Student: The target is the chemotaxis protein CheY from Thalassospira: MVSIIDDDESVRSATASLLRSLGYNVRTFSEARSFLDHPERDDTTCIITDIQMPSMTGLELQQVLLAEHSQIPMIFVTGFPNEQSEKVVRRNGAKGFFAKPFQAQELIDCLEDILSRSD

The starting binder is an antibody Fv, with each chain numbered sequentially: VH: EVQLVESGGGLVKPGGSLRLSCAASGFTFSDSEMNWVRQAPGKGLEWVGRIDVKAEGSPTDYAAPVKGRFTISRDDSKNTLYLQMNSLKSEDTAVYYCTTLLYDSDSGRAQQYWGQGTLVTVSS VL: QSVLTQPPSVSGAPGQRVTISCTGSSSSMGDNYLVYWYQQLPGTAPKLIIYGNNRRASGVPDRFSASKSGPSASLAITGLQAEDEADYYCQSHNYANPDLTVFGTGTKVTVL

Computed backbone of the complex, before any changes:
Amino acid sequence: MVSIIDDDESVRSATASLLRSLGYNVRTFSEARSFLDHPERDDTTCIITDIQMPSMTGLELQQVLLAEHSQIPMIFVTGFPNEQSEKVVRRNGAKGFFAKPFQAQELIDCLEDILSRSD
Amino acid sequence: EVQLVESGGGLVKPGGSLRLSCAASGFTFSDSEMNWVRQAPGKGLEWVGRIDVKAEGSPTDYAAPVKGRFTISRDDSKNTLYLQMNSLKSEDTAVYYCTTLLYDSDSGRAQQYWGQGTLVTVSS
Amino acid sequence: QSVLTQPPSVSGAPGQRVTISCTGSSSSMGDNYLVYWYQQLPGTAPKLIIYGNNRRASGVPDRFSASKSGPSASLAITGLQAEDEADYYCQSHNYANPDLTVFGTGTKVTVL
């Protein structure tokens, strides 16, 4: 299961459609707390999250999961890319960081690299 | 084991209606996008339409030749995909397949699954 | 209205390389499109060979490869074998606007 977290409905829907077109099972969330509180969240094999979200940012989500000792790989996508945000999420173990609009092939390649190794 | 089994094909007159079913098993049907593809005898493949998952609102999309006449639906509680075909024309004569693309964790690649097909003949 | 144009046939001797082109436009094979390739042996249902522009489906041998560049896609078969004699179809799928999904015209591969 790939979990997509993004407060922008059109981006969330398009990303989900892309991944389902490649055969992935996808679950979507409009906010980070909905993911954290989901009863089946532990079936997630990769998280794709926006950074700038209401209530809880993608960075705050990453920090919560690190505090819980989660090993779930994370890919970050953002409409507001900057070097400092990228450095922080990568230092905390992010597997990918992409500016919106992202190139589909780069996201696909990143995701397949993650899933082939996390078996 | 993933299985898709179409049913409901048959002979129908122009202007008539048929409802096709696709019974699914061996995967989580509610998490999967489903497609209908048809092939007229001796001809190439033609995409008919698709339906996405309930979590996305089960949106549907159709090829231009069938839009307005065909309706795709799903019943996740019965693991069944449907194609309602109305105002049938002779050019709708084809074998109809249901299909889905699934990730195979053992290979790290996707695999597409097809039913055996069901023949729809539209003839006077 | 949209169509993906493929050559009606291509041929090659055993062991050779053949390529099949699939040509559209920005409105049928642009940036939001993924290309798929299907093999159909005589009297059988189609089989997926390539998905996501260049990814081999599970169980497909390495001698099949594909690429997409702008409104054009190509399937290559190296080390051509007798069992590769089949009809091949490209398909474009717009993941942002799925009603733009279309199959190509089909190509018969003949092994000489």
């Amino acid at each position: 299961m790939v979990s997509i977290i993004d407060d922008d409905e059109s981006v969330r829907s398009a990303t989900a459609s892309l991944l389902r077109s490649l055969g992935y099972n996808v679950r979507t969330f409009s906010e980070a707390r909905s993911f954290l509180d989901h009863p089946e969240r532990d079936d997630t094999t990769c998280i794709i999250t926006d950074i700038q979200m209401p209530s809880m940012t993608g960075l705050e989500l990453q920090q919560v999961l690190l505090a819980e000792h989660s090993q779930i790989p994370m890919i970050f996508v953002t409409g507001f890319p900057n070097e400092q945000s990228e450095k922080v999420v990568r230092r905390n173990g992010a597997k990918g960081f992409f500016a919106k609009p992202f190139q589909a092939q780069e996201l696909i390649d990143c995701l397949e690299d993650i899933l082939s190794r996390s078996d | 084991e993933v299985q898709l089994v179409e049913s409901g094909g048959g002979l129908v007159k122009p202007g008539g209606s048929l409802r096709l079913s696709c019974a699914a098993s061996g995967f989580t049907f509610s998490d999967s996008e489903m497609n209908w593809v048809r092939q007229a005898p001796g001809k190439g493949l033609e995409w008919v339409g698709r339906i996405d998952v309930k979590a996305e609102g089960s949106p549907t999309d159709y090829a231009a030749p069938v839009k307005g006449r065909f309706t795709i639906s799903r019943d996740d509680s019965k693991n069944t995909l449907y194609l309602q075909m109305n105002s049938l024309k002779s050019e709708d004569t084809a074998v109809y397949y249901c299909t889905t693309l699934l990730y195979d964790s053992d290979s790290g690649r996707a695999q597409q699954y097809w039913g055996q097909g069901t023949l729809v003949t539209v003839s006077s | 209205q949209s169509v993906l144009t493929q050559p009606p046939s291509v041929s090659g001797a055993p062991g050779q390389r053949v390529t099949i082109s699939c040509t559209g436009s920005s409105s049928s094979m642009g940036d939001n499109y993924l290309v798929y390739w299907y093999q159909q042996l005589p009297g059988t249902a189609p089989k997926l060979i390539i998905y996501g522009n260049n990814r081999r489906a599970s169980g497909v041998p390495d001698r099949f490869s594909a690429s997409k560049s702008g409104p054009s896609a190509s399937l290559a078969i190296t080390g051509l074998q007798a069992e590769d004699e089949a009809d091949y179809y490209c398909q474009s799928h717009n993941y942002a606007n799925p009603d733009l999904t279309v199959f190509g015209t089909g190509t018969k591969v003949t092994v000489l």

Where does it sit?

Tutor: Mainly on the target's helical stretch from A14 to L22, the G23–N25 loop after it, and a helical face including A104, I108 and E112. Light L34, Y51 and Y95 and heavy L101 cover the target's L18 and L22, while heavy E56 and light R55 form salt bridges to target R20 and E112. All structures and outcomes here are computed, and none is backed by experiment.

Student: The first candidate combines heavy E33->A and light L34->Y. Heavy E33 grazes target R20, and light L34 rests against target L18 and L22. What happens?

Tutor: The modelled interface deteriorates. The alanine has no lasting contact, while the tyrosine still meets both leucines. The ring may fit less well, or removing an acid near target R20 may hurt; the pair doesn't tell us which.

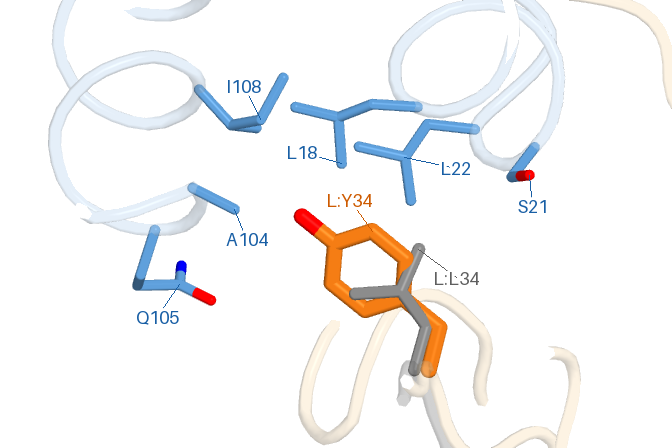
Light L34->Y beside target L18 and L22, with the old side chain gray, the new one orange and target residues blue. Throughout, dashed lines are the polar contacts of just the one model drawn; some don't hold up in repeat predictions, and the text doesn't count them.

Student: What about heavy E56->S with heavy L102->M? The glutamate packs and pairs with target R20, and the leucine just brushes target G23.

Tutor: Predicted binding is essentially unchanged. The serine hydrogen-bonds to target R20, heavy D52 takes up a salt bridge to it, and the methionine remains peripheral. That replacement partner probably compensates for the lost glutamate.

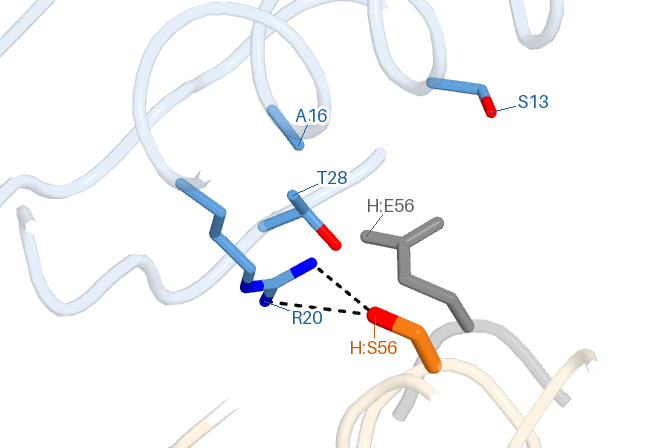
Heavy E56->S with target A16, R20 and T28.

Student: Take heavy G108->N and light Y95->M. The glycine only skims target E112. The tyrosine lies against target L18 and A104, and its backbone hydrogen-bonds to target S17.

Tutor: The predicted effect is strongly negative. No reliable bound arrangement emerges, so there are no new contacts to read. A flexible methionine may be a poor stand-in for a broad ring, though the asparagine could contribute.

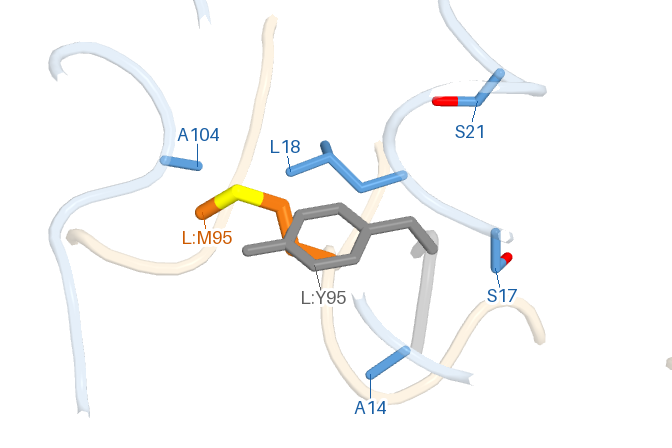
Light Y95->M with target S17, L18 and A104.

Student: And heavy S32->G with light H93->R? The serine has no persistent contact, and the histidine hydrogen-bonds to target S21.

Tutor: The modelled interface is about as good as before. The arginine keeps that bond and also leans on target S21, the glycine makes no steady contact, and heavy V53 loses its packing against target R20. Either polar side chain seems able to serve the target's serine.

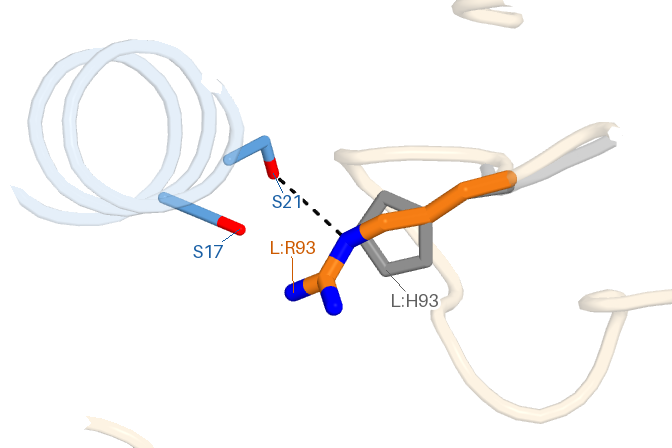
Light H93->R near target S17 and S21.

Student: Suppose we pair heavy L101->I with light Y95->R. The leucine sits against target L22 and G23, and the tyrosine against target L18 and A104.

Tutor: This is predicted to impair binding severely, and the antibody's placement becomes uncertain. Arginine would bring charge to a nonpolar patch, and isoleucine branches closer to the backbone than leucine. Either could disturb the fit.

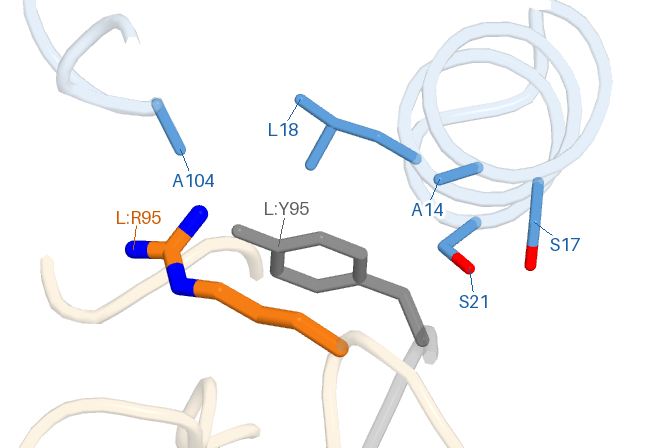
Light Y95->R, laid onto the earlier design's pose, with target S17, L18 and A104.

Student: How does light L34->Y fare alongside light R55->L? The leucine covers target L18 and L22; the arginine lies along target I108 and forms the salt bridge to E112.

Tutor: Expected affinity falls sharply, and no trustworthy complex remains. The tyrosine appeared earlier with a milder loss, so I suspect removing the arginine adds damage: leucine cannot pair with a glutamate. The partner substitutions differ, however, so that is an inference.

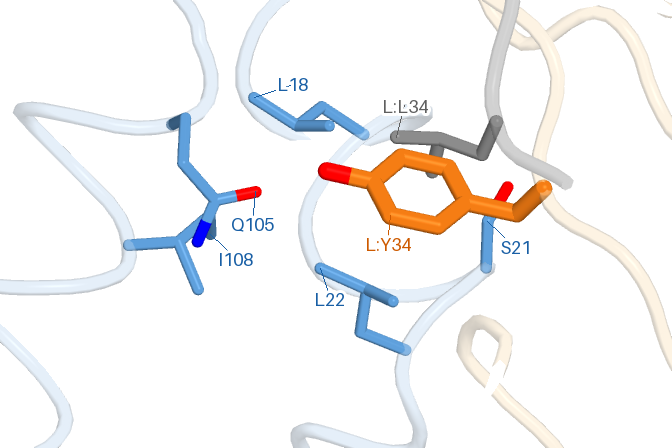
Light L34->Y with target L18, L22 and I108.

Student: Consider heavy D52->P and light N53->Q. The old residues make only glancing contact, with target R20 and Q105 respectively.

Tutor: The predicted effect is neutral. The proline has no stable contact, and the glutamine stays at the fringe of target Q105. Neither position appears to bear much load here, and the starting design remains the running best.

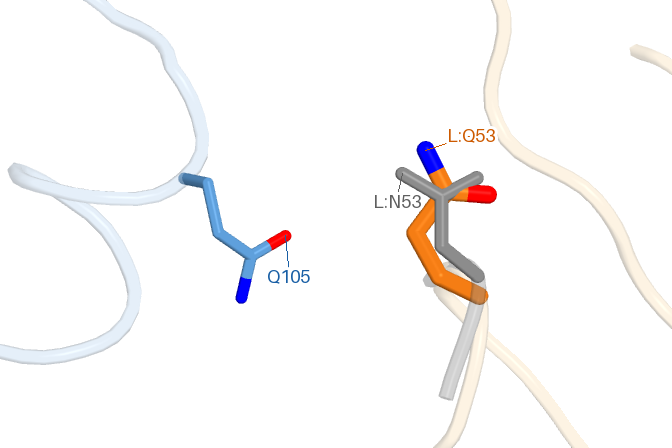
Light N53->Q beside target Q105.

Student: What comes of heavy S32->K with heavy G108->H? The serine holds nothing steadily, and the glycine is just within reach of target E112.

Tutor: The modelled interface improves, making this the running best. The lysine hydrogen-bonds to target N25 and the backbone of G23. The histidine packs against target S116 and D119, hydrogen-bonding to the latter. Light Y95 adds packing with target S17, while heavy V53 eases off target R20. Both longer side chains reach polar partners their predecessors missed, which plausibly explains the gain.

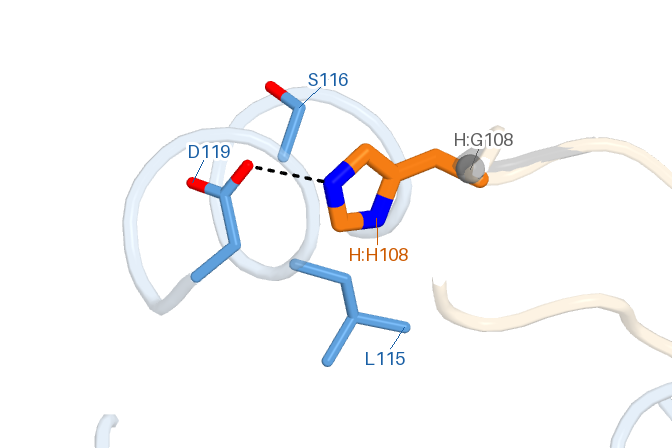
Heavy G108->H with target L115, S116 and D119.

Student: From there, try heavy D31->Y and heavy H108->G. The aspartate brushes target N25, and the histidine has those contacts with target S116 and D119.

Tutor: Expected affinity stays about level. The tyrosine settles against target M1 and N25, while the glycine returns to skimming E112. New packing may offset the lost contacts, or the histidine may matter less than the lysine. The running best keeps its histidine.

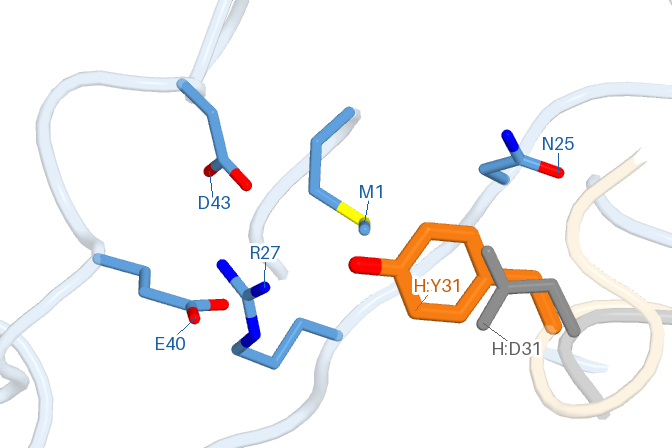
Heavy D31->Y near target M1 and N25.

Student: What of heavy V53->L with light Y95->I? The valine now hardly meets target R20. The tyrosine packs against target S17 and L18, with its backbone bonded to S17.

Tutor: The modelled interface deteriorates greatly. The leucine gains packing with target R20. The isoleucine retains the backbone bond and target L18, but loses the packing against S17, and light L34 lets go of target L22. Every candidate replacing light Y95 has fared very poorly, suggesting that its ring matters, although each carries another substitution.

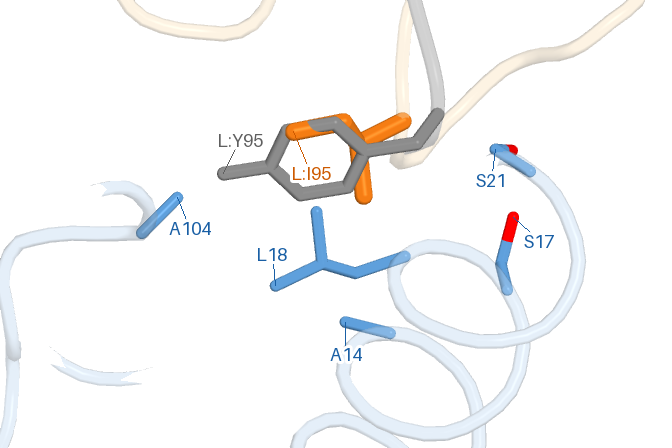
Light Y95->I with target S17, L18 and A104.

Student: Neither light M29 nor light A96 has a lasting target contact. What do light M29->F and light A96->V do?

Tutor: They are expected to enhance affinity, and both enter the running best. The valine just reaches target A14, and the phenylalanine has no steady contact. So little contact doesn't explain the gain; an effect on loop shape is only a possibility.

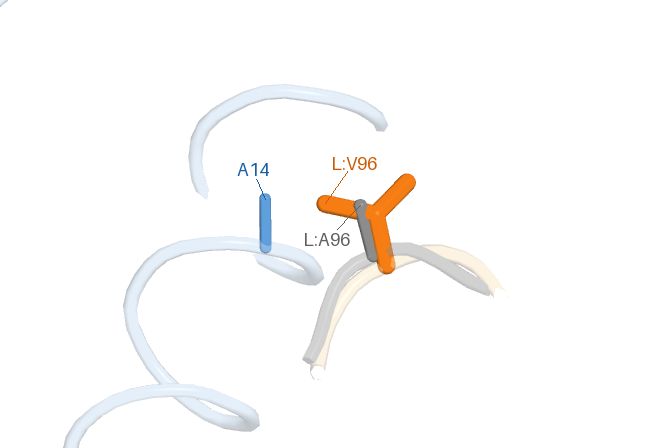
Light A96->V beside target A14.

Student: How about heavy K32->E and heavy V53->S? The lysine bonds to target N25 and the G23 backbone, while the valine grazes target R20.

Tutor: The predicted effect is negative. The glutamate keeps target N25 but loses G23, and the serine drops away from R20. Lysine can donate a hydrogen bond to a backbone carbonyl and glutamate ordinarily cannot, which may account for part of the loss.

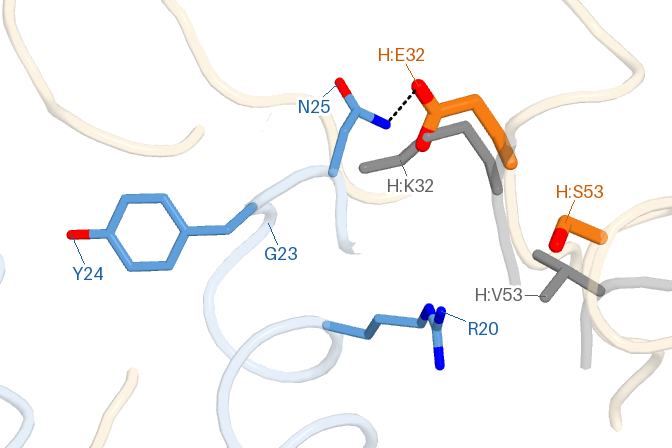
Heavy K32->E and heavy V53->S with target R20, G23 and N25.

Student: And heavy V53->I with light Y51->W? The valine is marginal at target R20, and the tyrosine, a framework residue, rests on target L22.

Tutor: The pair is predicted to impair binding. The isoleucine packs against target R20, and the tryptophan still meets L22, so the contacts offer no clear cause. The larger ring might crowd its neighbours, but every candidate changing heavy V53 has also lost ground.

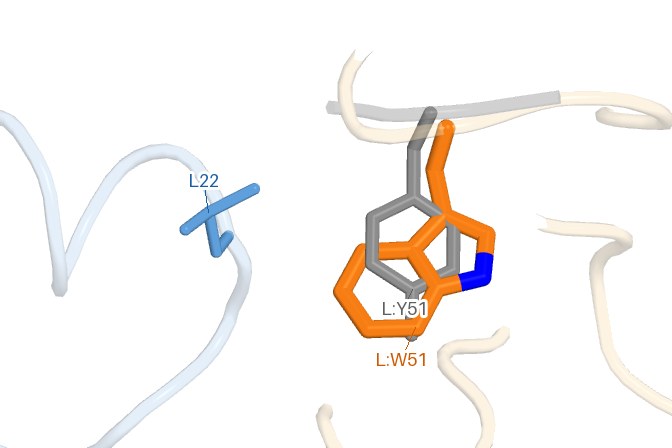
Light Y51->W beside target L22.

Student: What happens with heavy D52->N and heavy A110->S? The aspartate lightly touches target R20, as the alanine does target L22.

Tutor: The predicted effect is positive, and both are carried forward. The asparagine stays at the edge of target R20, while the serine hydrogen-bonds to the backbone of L22. A small hydroxyl suits an exposed carbonyl at a helix end, making that bond the likelier cause, though the substitutions aren't separated.

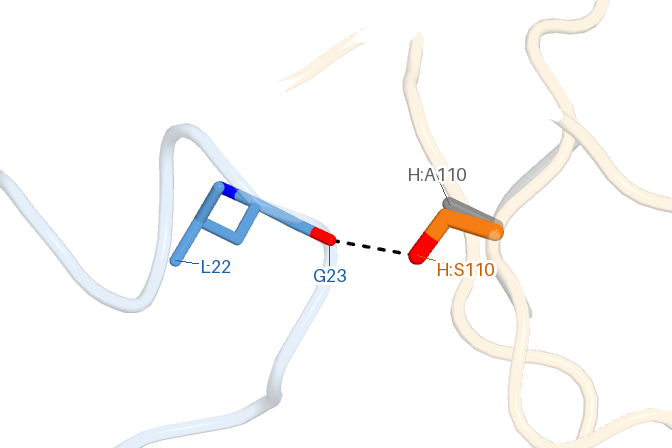
Heavy A110->S with target L22 and G23.

Student: Which design is best overall?

Tutor: That one, with heavy S32->K, D52->N, G108->H and A110->S, and light M29->F and A96->V. Its modelled interface is confident and far better than the starting one. Its sequence is: VH: EVQLVESGGGLVKPGGSLRLSCAASGFTFSDKEMNWVRQAPGKGLEWVGRINVKAEGSPTDYAAPVKGRFTISRDDSKNTLYLQMNSLKSEDTAVYYCTTLLYDSDSHRSQQYWGQGTLVTVSS VL: QSVLTQPPSVSGAPGQRVTISCTGSSSSFGDNYLVYWYQQLPGTAPKLIIYGNNRRASGVPDRFSASKSGPSASLAITGLQAEDEADYYCQSHNYVNPDLTVFGTGTKVTVL

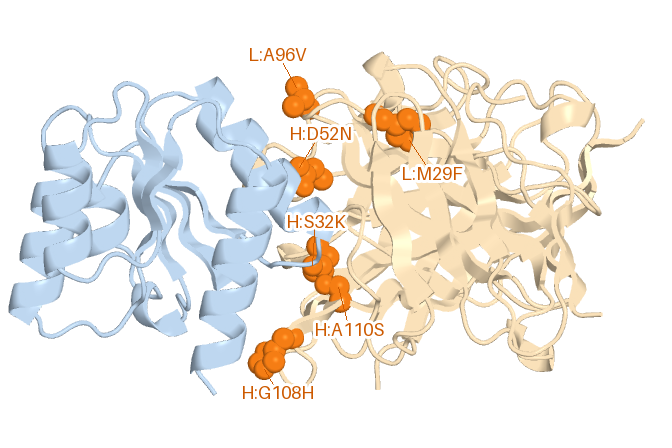
The final complex, with the target pale blue, the binder pale orange and side chains differing from the start as orange spheres.

Student: So what does this target want from a binder?

Tutor: The predictions favor a close nonpolar fit over target L18 and L22: tyrosines at light 95 and 51, and leucines at light 34 and heavy 101. Around that, they favor hydrogen bonds to the target's exposed backbone, from light Y36 to S21, heavy S110 to L22, and heavy K32 and Y103 to G23. Target S21 also takes a polar side chain at light 93, either histidine or arginine.

Charges should be complementary. Light R55 pairs with target D109 and E112 in the best design, heavy R109 also reaches target E112, and an acid such as heavy E56 serves target R20. Heavy H108 extends to target D119, though it may be dispensable.

With the caution that substitutions come in pairs, the predictions argue against replacing light Y95 or R55, enlarging light L34 or Y51, putting an acid at heavy 32, or changing heavy V53 merely to add contact. The gains come from the rim, with the central residues left in place.